Student: The target is UPF0102 protein SAMN05216518_1239 from Bacteroidota: MAEHNRIGNEGEDAAVDYLVRLGYDILHRNWRFGHYELDIVAYDPDDKKVAVIEVKTRSTIDFGNPEDAVTEGKIRRIVSATDAYINEYDVDEDVRFDVMSVVKSSDSGWKICHIKDAFFPPLWE

The starting nanobody, numbered sequentially like the target, is: QVQLQESGGGLVQAGGSLRLSCAASGSIGRIISYDWDRQAPGKQRELVATIDYDGNIMYADSVKGRFTISRDNAKNTVYLQMNSLKPEDTAVYYCNAEEFIAFFKFKEYWGQGTQVTVSS

Tutor: Every structure and binding outcome here comes from computation, not experiment.

Student: Binder Asn56 hydrogen-bonds to target Tyr18, while Glu108 has no steady partner. True or false: p.Asn56Ile + p.Glu108Asn would favor binding.

Tutor: True, as predicted, and this becomes the working design. Ile56 grazes target Tyr18 and Leu22, binder Asn108 and Trp110 meet target Phe63, and binder Phe104 reaches target Val99. Removing a negative charge near target Asp62 may help, but neither substitution can take sole credit.

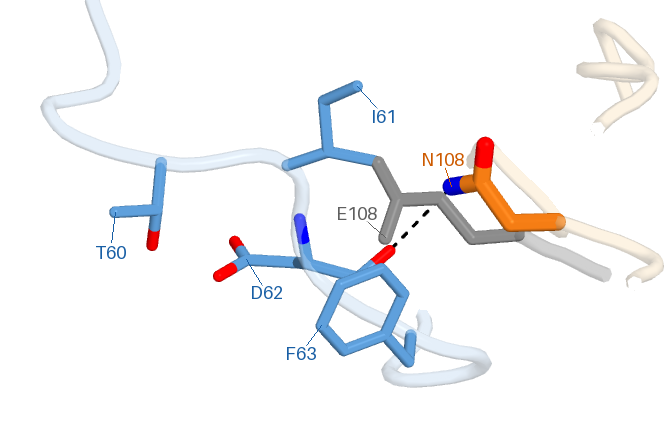
p.Glu108Asn beside target Ile61, Asp62 and Phe63, with the old side chain gray, the new orange and target residues blue. These views use one predicted model apiece and draw its polar contacts as dashes; the description keeps to bonds found in a majority of the models.

Student: Phe100 in CDR3 rests against target Ile115 and Ala118. Describe how p.Phe100Pro binds compared with the working design.

Tutor: Far more weakly, by prediction, with no reliable placement. Proline probably sacrifices hydrophobic coverage and constrains the loop.

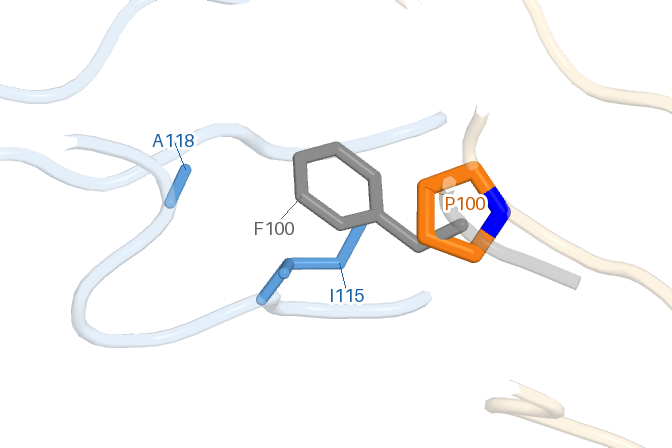
p.Phe100Pro overlaid on the earlier pose, near target Ile115 and Ala118.

Student: Ile32 in CDR1 touches target Cys113 and Ile115, while Phe103 sits among target Glu54, Thr71, Lys74, Ile75, Ile78, Val99 and Phe119. How does p.Ile32Leu + p.Phe103Leu affect recognition?

Tutor: Predicted recognition suffers greatly. Both positions stay hydrophobic, so shape may matter, but the complex is uncertain and the two effects cannot be separated.

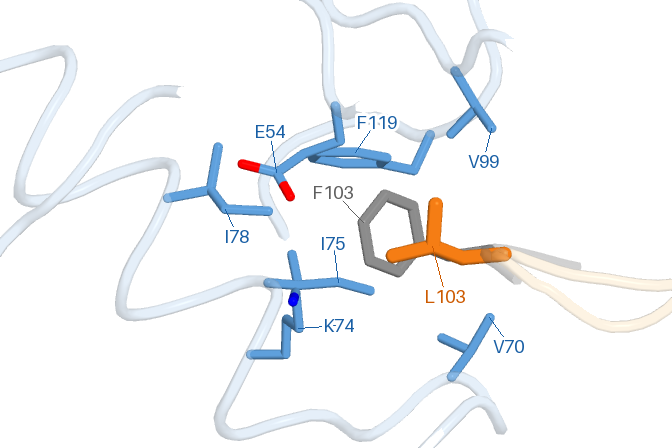
p.Phe103Leu among target Ile75, Ile78, Val99 and Phe119.

Student: Binder Asp35 forms a salt bridge with target Lys111, and Lys105 brushes target Glu67. Keep or toss p.Asp35Ser + p.Lys105Val?

Tutor: Toss; modelled binding worsens, and no dependable pose emerges. Losing the charge that pairs with Lys111 is a plausible cause, though valine may contribute.

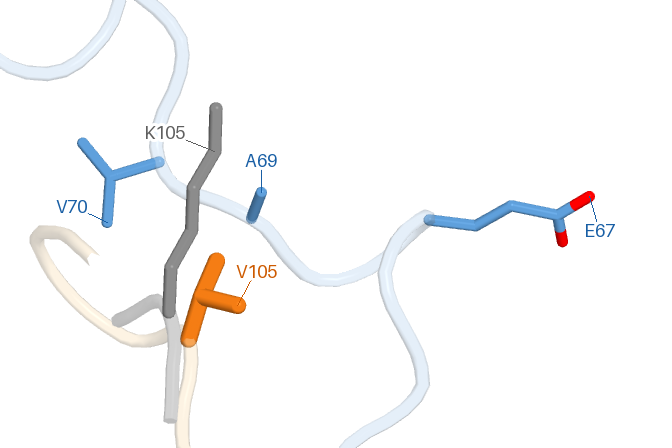
p.Lys105Val near target Glu67, Ala69 and Val70.

Student: Binder Arg30 hydrogen-bonds to the target backbone at Lys116 and Asp117, Tyr53 does so at His114 and Lys116, and Phe103 fills the pocket by target Ile75. Is complex formation favored by p.Arg30Lys + p.Tyr53Ile + p.Phe103His?

Tutor: It is strongly disfavored in the prediction, with the arrangement unresolved. The substitutions may disrupt those bonds while putting a polar ring in a largely hydrophobic pocket.

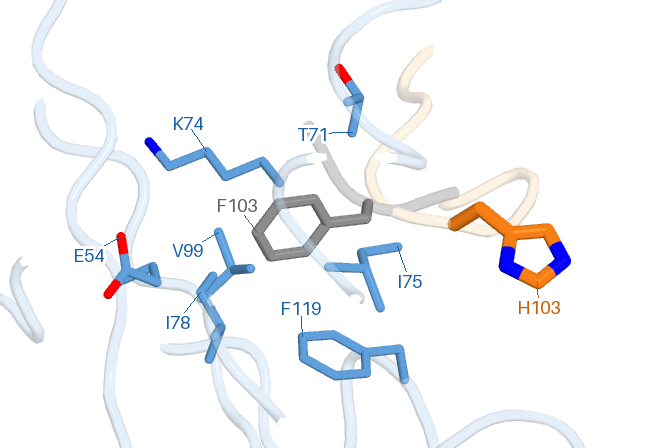
p.Phe103His overlaid on the earlier pose, among target Ile75, Ile78 and Phe119.

Student: Binder Asp35 pairs with target Lys111, and Phe106 lies against target Ser101 and Ile115. True or false: p.Asp35Glu + p.Phe106Tyr would favor binding.

Tutor: False; expected binding falls sharply, leaving no trustworthy structure. Both changes are conservative, yet a longer acid or an added hydroxyl may not fit.

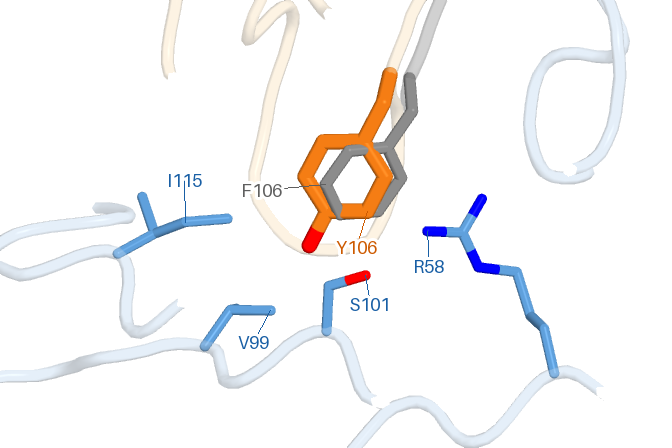
p.Phe106Tyr overlaid on the earlier pose, near target Ser101 and Ile115.

Student: Thr50 in CDR2 grazes target Lys111, and Phe100 covers target Ile115 and Ala118. Describe how p.Thr50Trp + p.Phe100Val binds.

Tutor: Much more weakly than the working design, according to the prediction, and without a settled pose. Tryptophan could crowd Lys111, while valine may fall short of the surface phenylalanine covers.

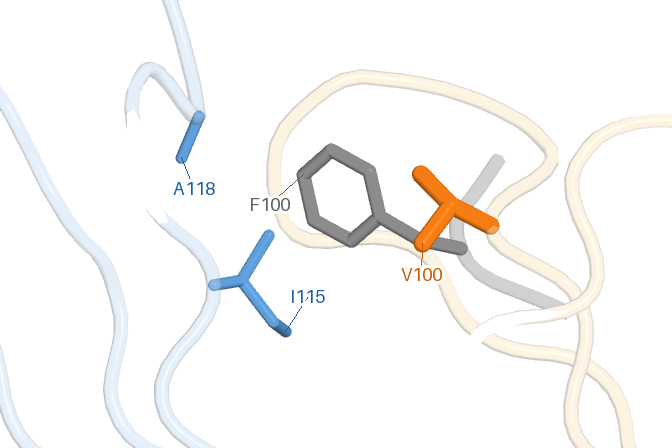
p.Phe100Val overlaid on the earlier pose, near target Ile115 and Ala118.

Student: Arg30 in CDR1 bonds to the backbone of target Lys116 and Asp117. I wonder what p.Arg30Gln does to recognition.

Tutor: Computed recognition suffers badly, and the binder cannot be placed reliably. This lone substitution suggests that arginine's reach, charge or hydrogen-bond donors matter here.

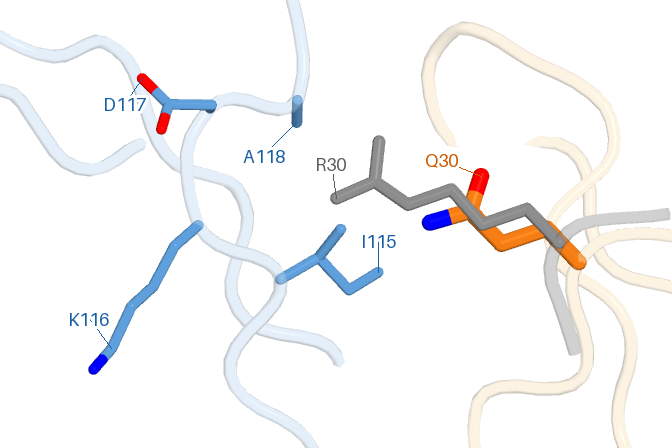
p.Arg30Gln near target Lys116 and Asp117.

Student: Binder Asp54 skims target Lys116, Ile56 skims target Tyr18 and Leu22, and Phe104 contacts target Glu54, Lys56 and Val99. Keep or toss p.Asp54Gly + p.Ile56Leu + p.Phe104Pro?

Tutor: Toss; predicted binding is far worse. The geometry is uncertain, but glycine could loosen CDR2 and proline could distort CDR3.

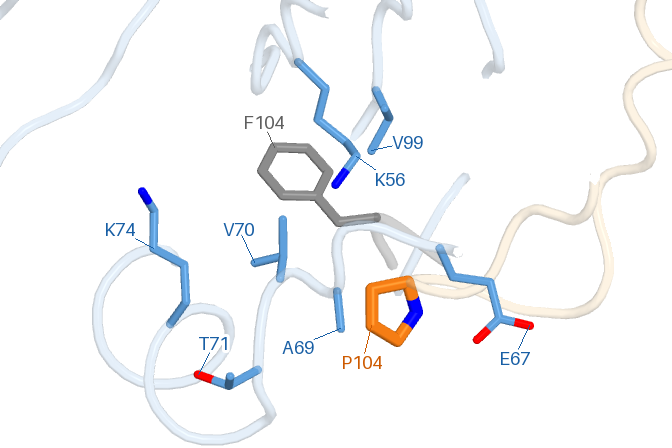
p.Phe104Pro near target Lys56, Lys74 and Val99.

Student: Binder Asp52 lightly touches target Tyr18, Ile112 and Cys113, while Phe106 meets target Ser101 and Ile115. Is complex formation favored by p.Asp52Leu + p.Phe106Asp?

Tutor: It is heavily disfavored in the model, with no credible pose. Placing a charge against hydrophobic Ile115 is probably costly, although Leu52 may share the blame.

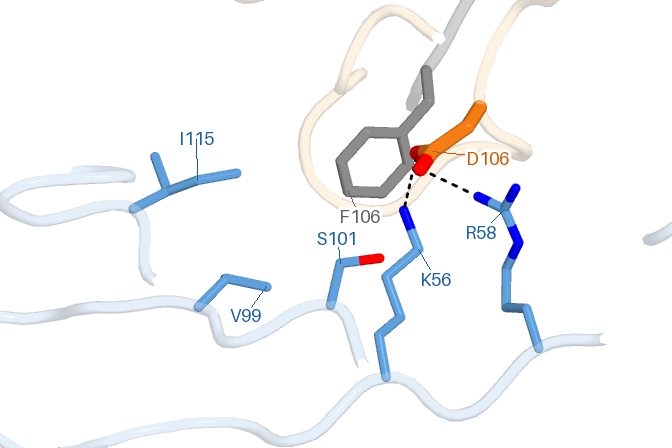
p.Phe106Asp near target Arg58, Ser101 and Ile115.

Student: Binder Asp52 has those same light contacts, Met58 leans on target Lys111, and Phe104 on target Glu54, Lys56 and Val99. True or false: p.Asp52Asn + p.Met58Gln + p.Phe104Leu would favor binding.

Tutor: True; predicted binding improves greatly, and all three enter the working design. Asn52 and Gln58 hydrogen-bond to the backbone of target Ile112, Asn52 also contacts target Cys113, and Leu104 retains target Lys56 and Val99. Amides both donate and accept hydrogen bonds, which likely suits this strand, but no substitution is isolated.

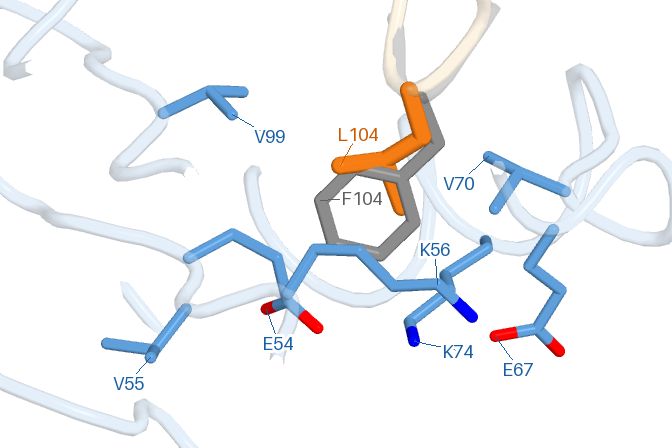
p.Phe104Leu near target Glu54, Lys56 and Val99.

Student: Binder Asp54 now just reaches target His114. Describe how p.Asp54Ser binds.

Tutor: Far more weakly, by computation. Ser54 brushes target Tyr18, binder Asn52 and Tyr53 lose their packing against target Cys113, and Gln58 switches its backbone bond from target Ile112 to Trp110. Aspartate may hold CDR2 in position despite making little contact itself.

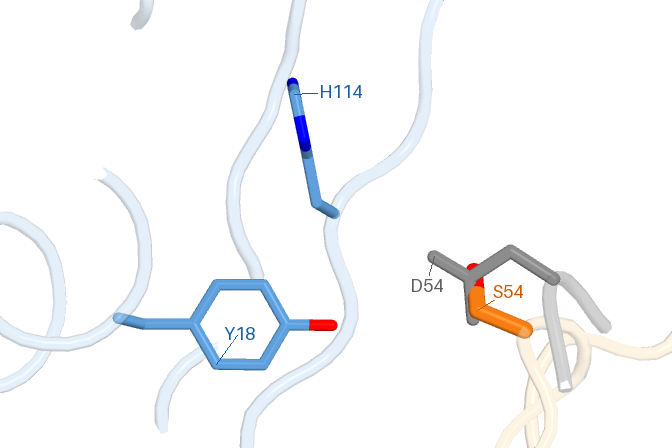
p.Asp54Ser near target Tyr18 and His114.

Student: Binder Arg30 bonds to target Lys116's backbone, Asp54 grazes target His114, and Phe103 occupies the pocket by target Ile75. Help me understand recognition with p.Arg30Trp + p.Asp54Leu + p.Phe103Ile.

Tutor: It is predicted to suffer severely, with no convincing complex. Replacing Arg30 or Asp54 alone already hurts, so this says little about isoleucine at 103.

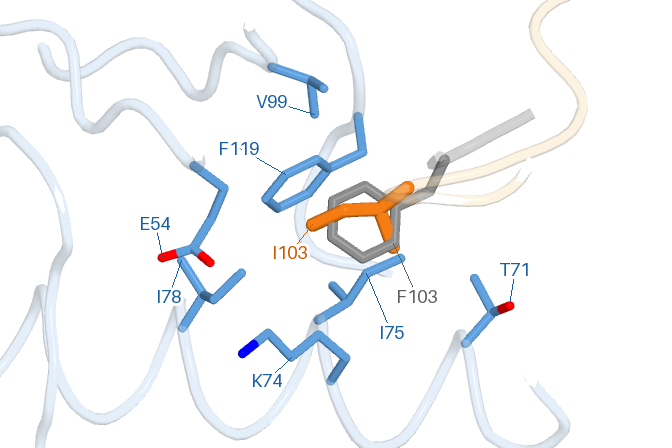
p.Phe103Ile among target Ile75, Ile78 and Phe119.

Student: Lys105 in CDR3 makes only glancing contact with target Pro66 and Asp68. Keep or toss p.Lys105Gln?

Tutor: Either; expected binding is about the same, and the working design retains lysine. Gln105 merely brushes target Ala69, suggesting that the charge contributes little here.

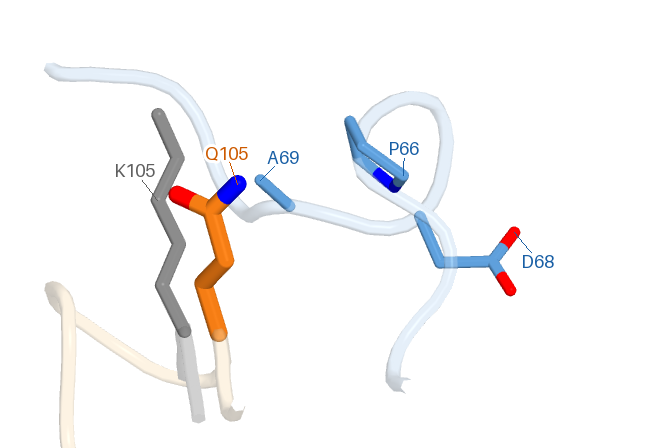
p.Lys105Gln near target Pro66, Asp68 and Ala69.

Student: Binder Phe103 contacts target Glu54, Lys74, Ile75, Ile78, Val99 and Phe119. Is complex formation favored by p.Phe103Leu alone?

Tutor: Favored, the prediction says, and it joins the working design. Leu103 keeps target Glu54, Lys74 and Ile75, and its backbone hydrogen-bonds to target Thr71. Binder Phe100 gains target Val99, and Lys105 settles against target Pro66. The smaller side chain may let CDR3 seat better. The earlier loss with this substitution could therefore reflect p.Ile32Leu or the different surrounding sequence.

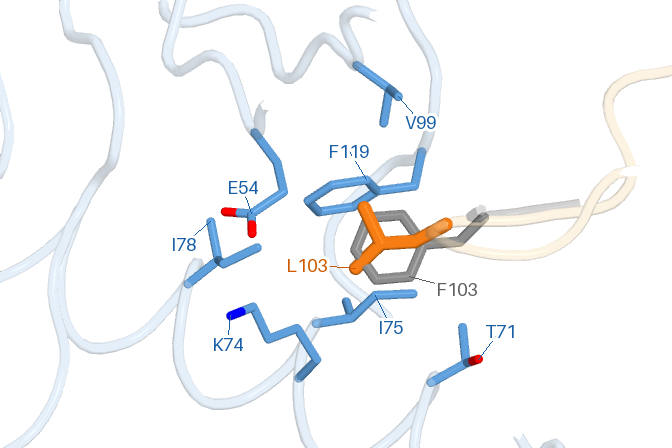
p.Phe103Leu among target Glu54, Thr71, Lys74 and Ile75.

Student: Binder Tyr53 contacts target Cys113 and Ile115 and bonds to the backbone at His114 and Lys116. Binder Asn108 touches target Ile61 and bonds to its backbone. True or false: p.Tyr53Leu + p.Asn108Gln would favor binding.

Tutor: False; modelled binding weakens. Leu53 only grazes target His114, and Gln108 touches Ile61 without the bond. Binder Asn52 loses target Cys113, and Gln58 shifts from target Ile112 to Trp110. The lost backbone bonds probably outweigh new packing by Leu103 on target Phe119 and Leu104 on target Lys74.

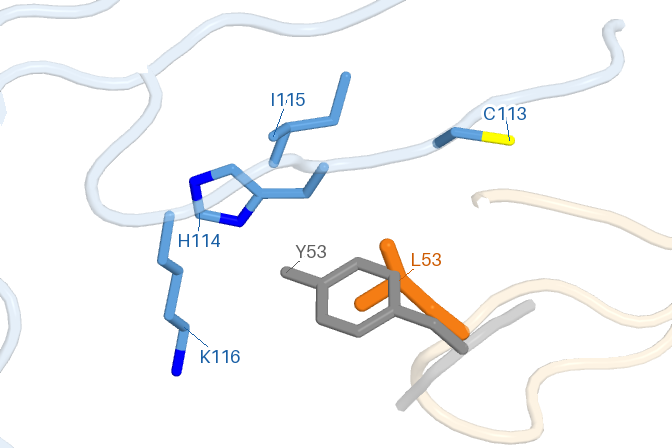
p.Tyr53Leu beside target Cys113, His114, Ile115 and Lys116.

Student: Binder Tyr53 holds that same strand, Asp54 skims target His114, and Ile56 rests on target Leu22. Describe how p.Tyr53Asn + p.Asp54Phe + p.Ile56Met binds.

Tutor: Much more weakly, by prediction, with its placement in doubt. Losing the tyrosine ring and Asp54 together may unsettle CDR2.

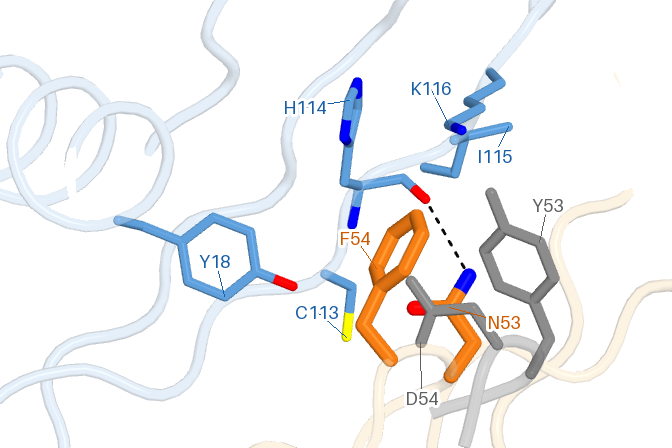
p.Tyr53Asn + p.Asp54Phe near target Tyr18, His114 and Ile115.

Student: Which design comes out best overall?

Tutor: The one carrying p.Asp52Asn + p.Asn56Ile + p.Met58Gln + p.Phe103Leu + p.Phe104Leu + p.Glu108Asn. It has a confidently modelled interface and is predicted to bind far better than the start: QVQLQESGGGLVQAGGSLRLSCAASGSIGRIISYDWDRQAPGKQRELVATINYDGIIQYADSVKGRFTISRDNAKNTVYLQMNSLKPEDTAVYYCNAEEFIALLKFKNYWGQGTQVTVSS

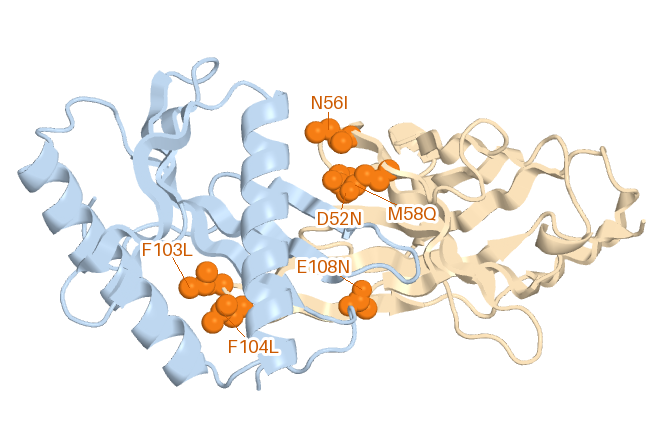
The final complex, with the target pale blue, the binder pale orange and side chains differing from the start as orange spheres.

Student: What does this target want from a binder?

Tutor: The predictions favor side chains that hydrogen-bond to the target backbone between Ile112 and Asp117: binder Arg30, Tyr53 and the amides Asn52 and Gln58, with Asp54 apparently supporting CDR2. Binder Asn108 similarly engages target Ile61, while the acids Asp35 and Glu98 pair with target Lys111.

They also favor fitted hydrophobic groups: binder Ile32 and Phe100 over target Ile115, Ile56 against target Leu22, Phe106 by target Arg58 and Ser101, Leu103 by target Ile75, and Leu104 by target Lys56 and Pro66. Binder position 105 tolerates glutamine.

They argue most directly against glutamine at binder position 30, serine at 54 and proline at 100. Replacing Ile32, Asp35, Tyr53 or Phe106 also looks risky, though that evidence comes only from combined substitutions.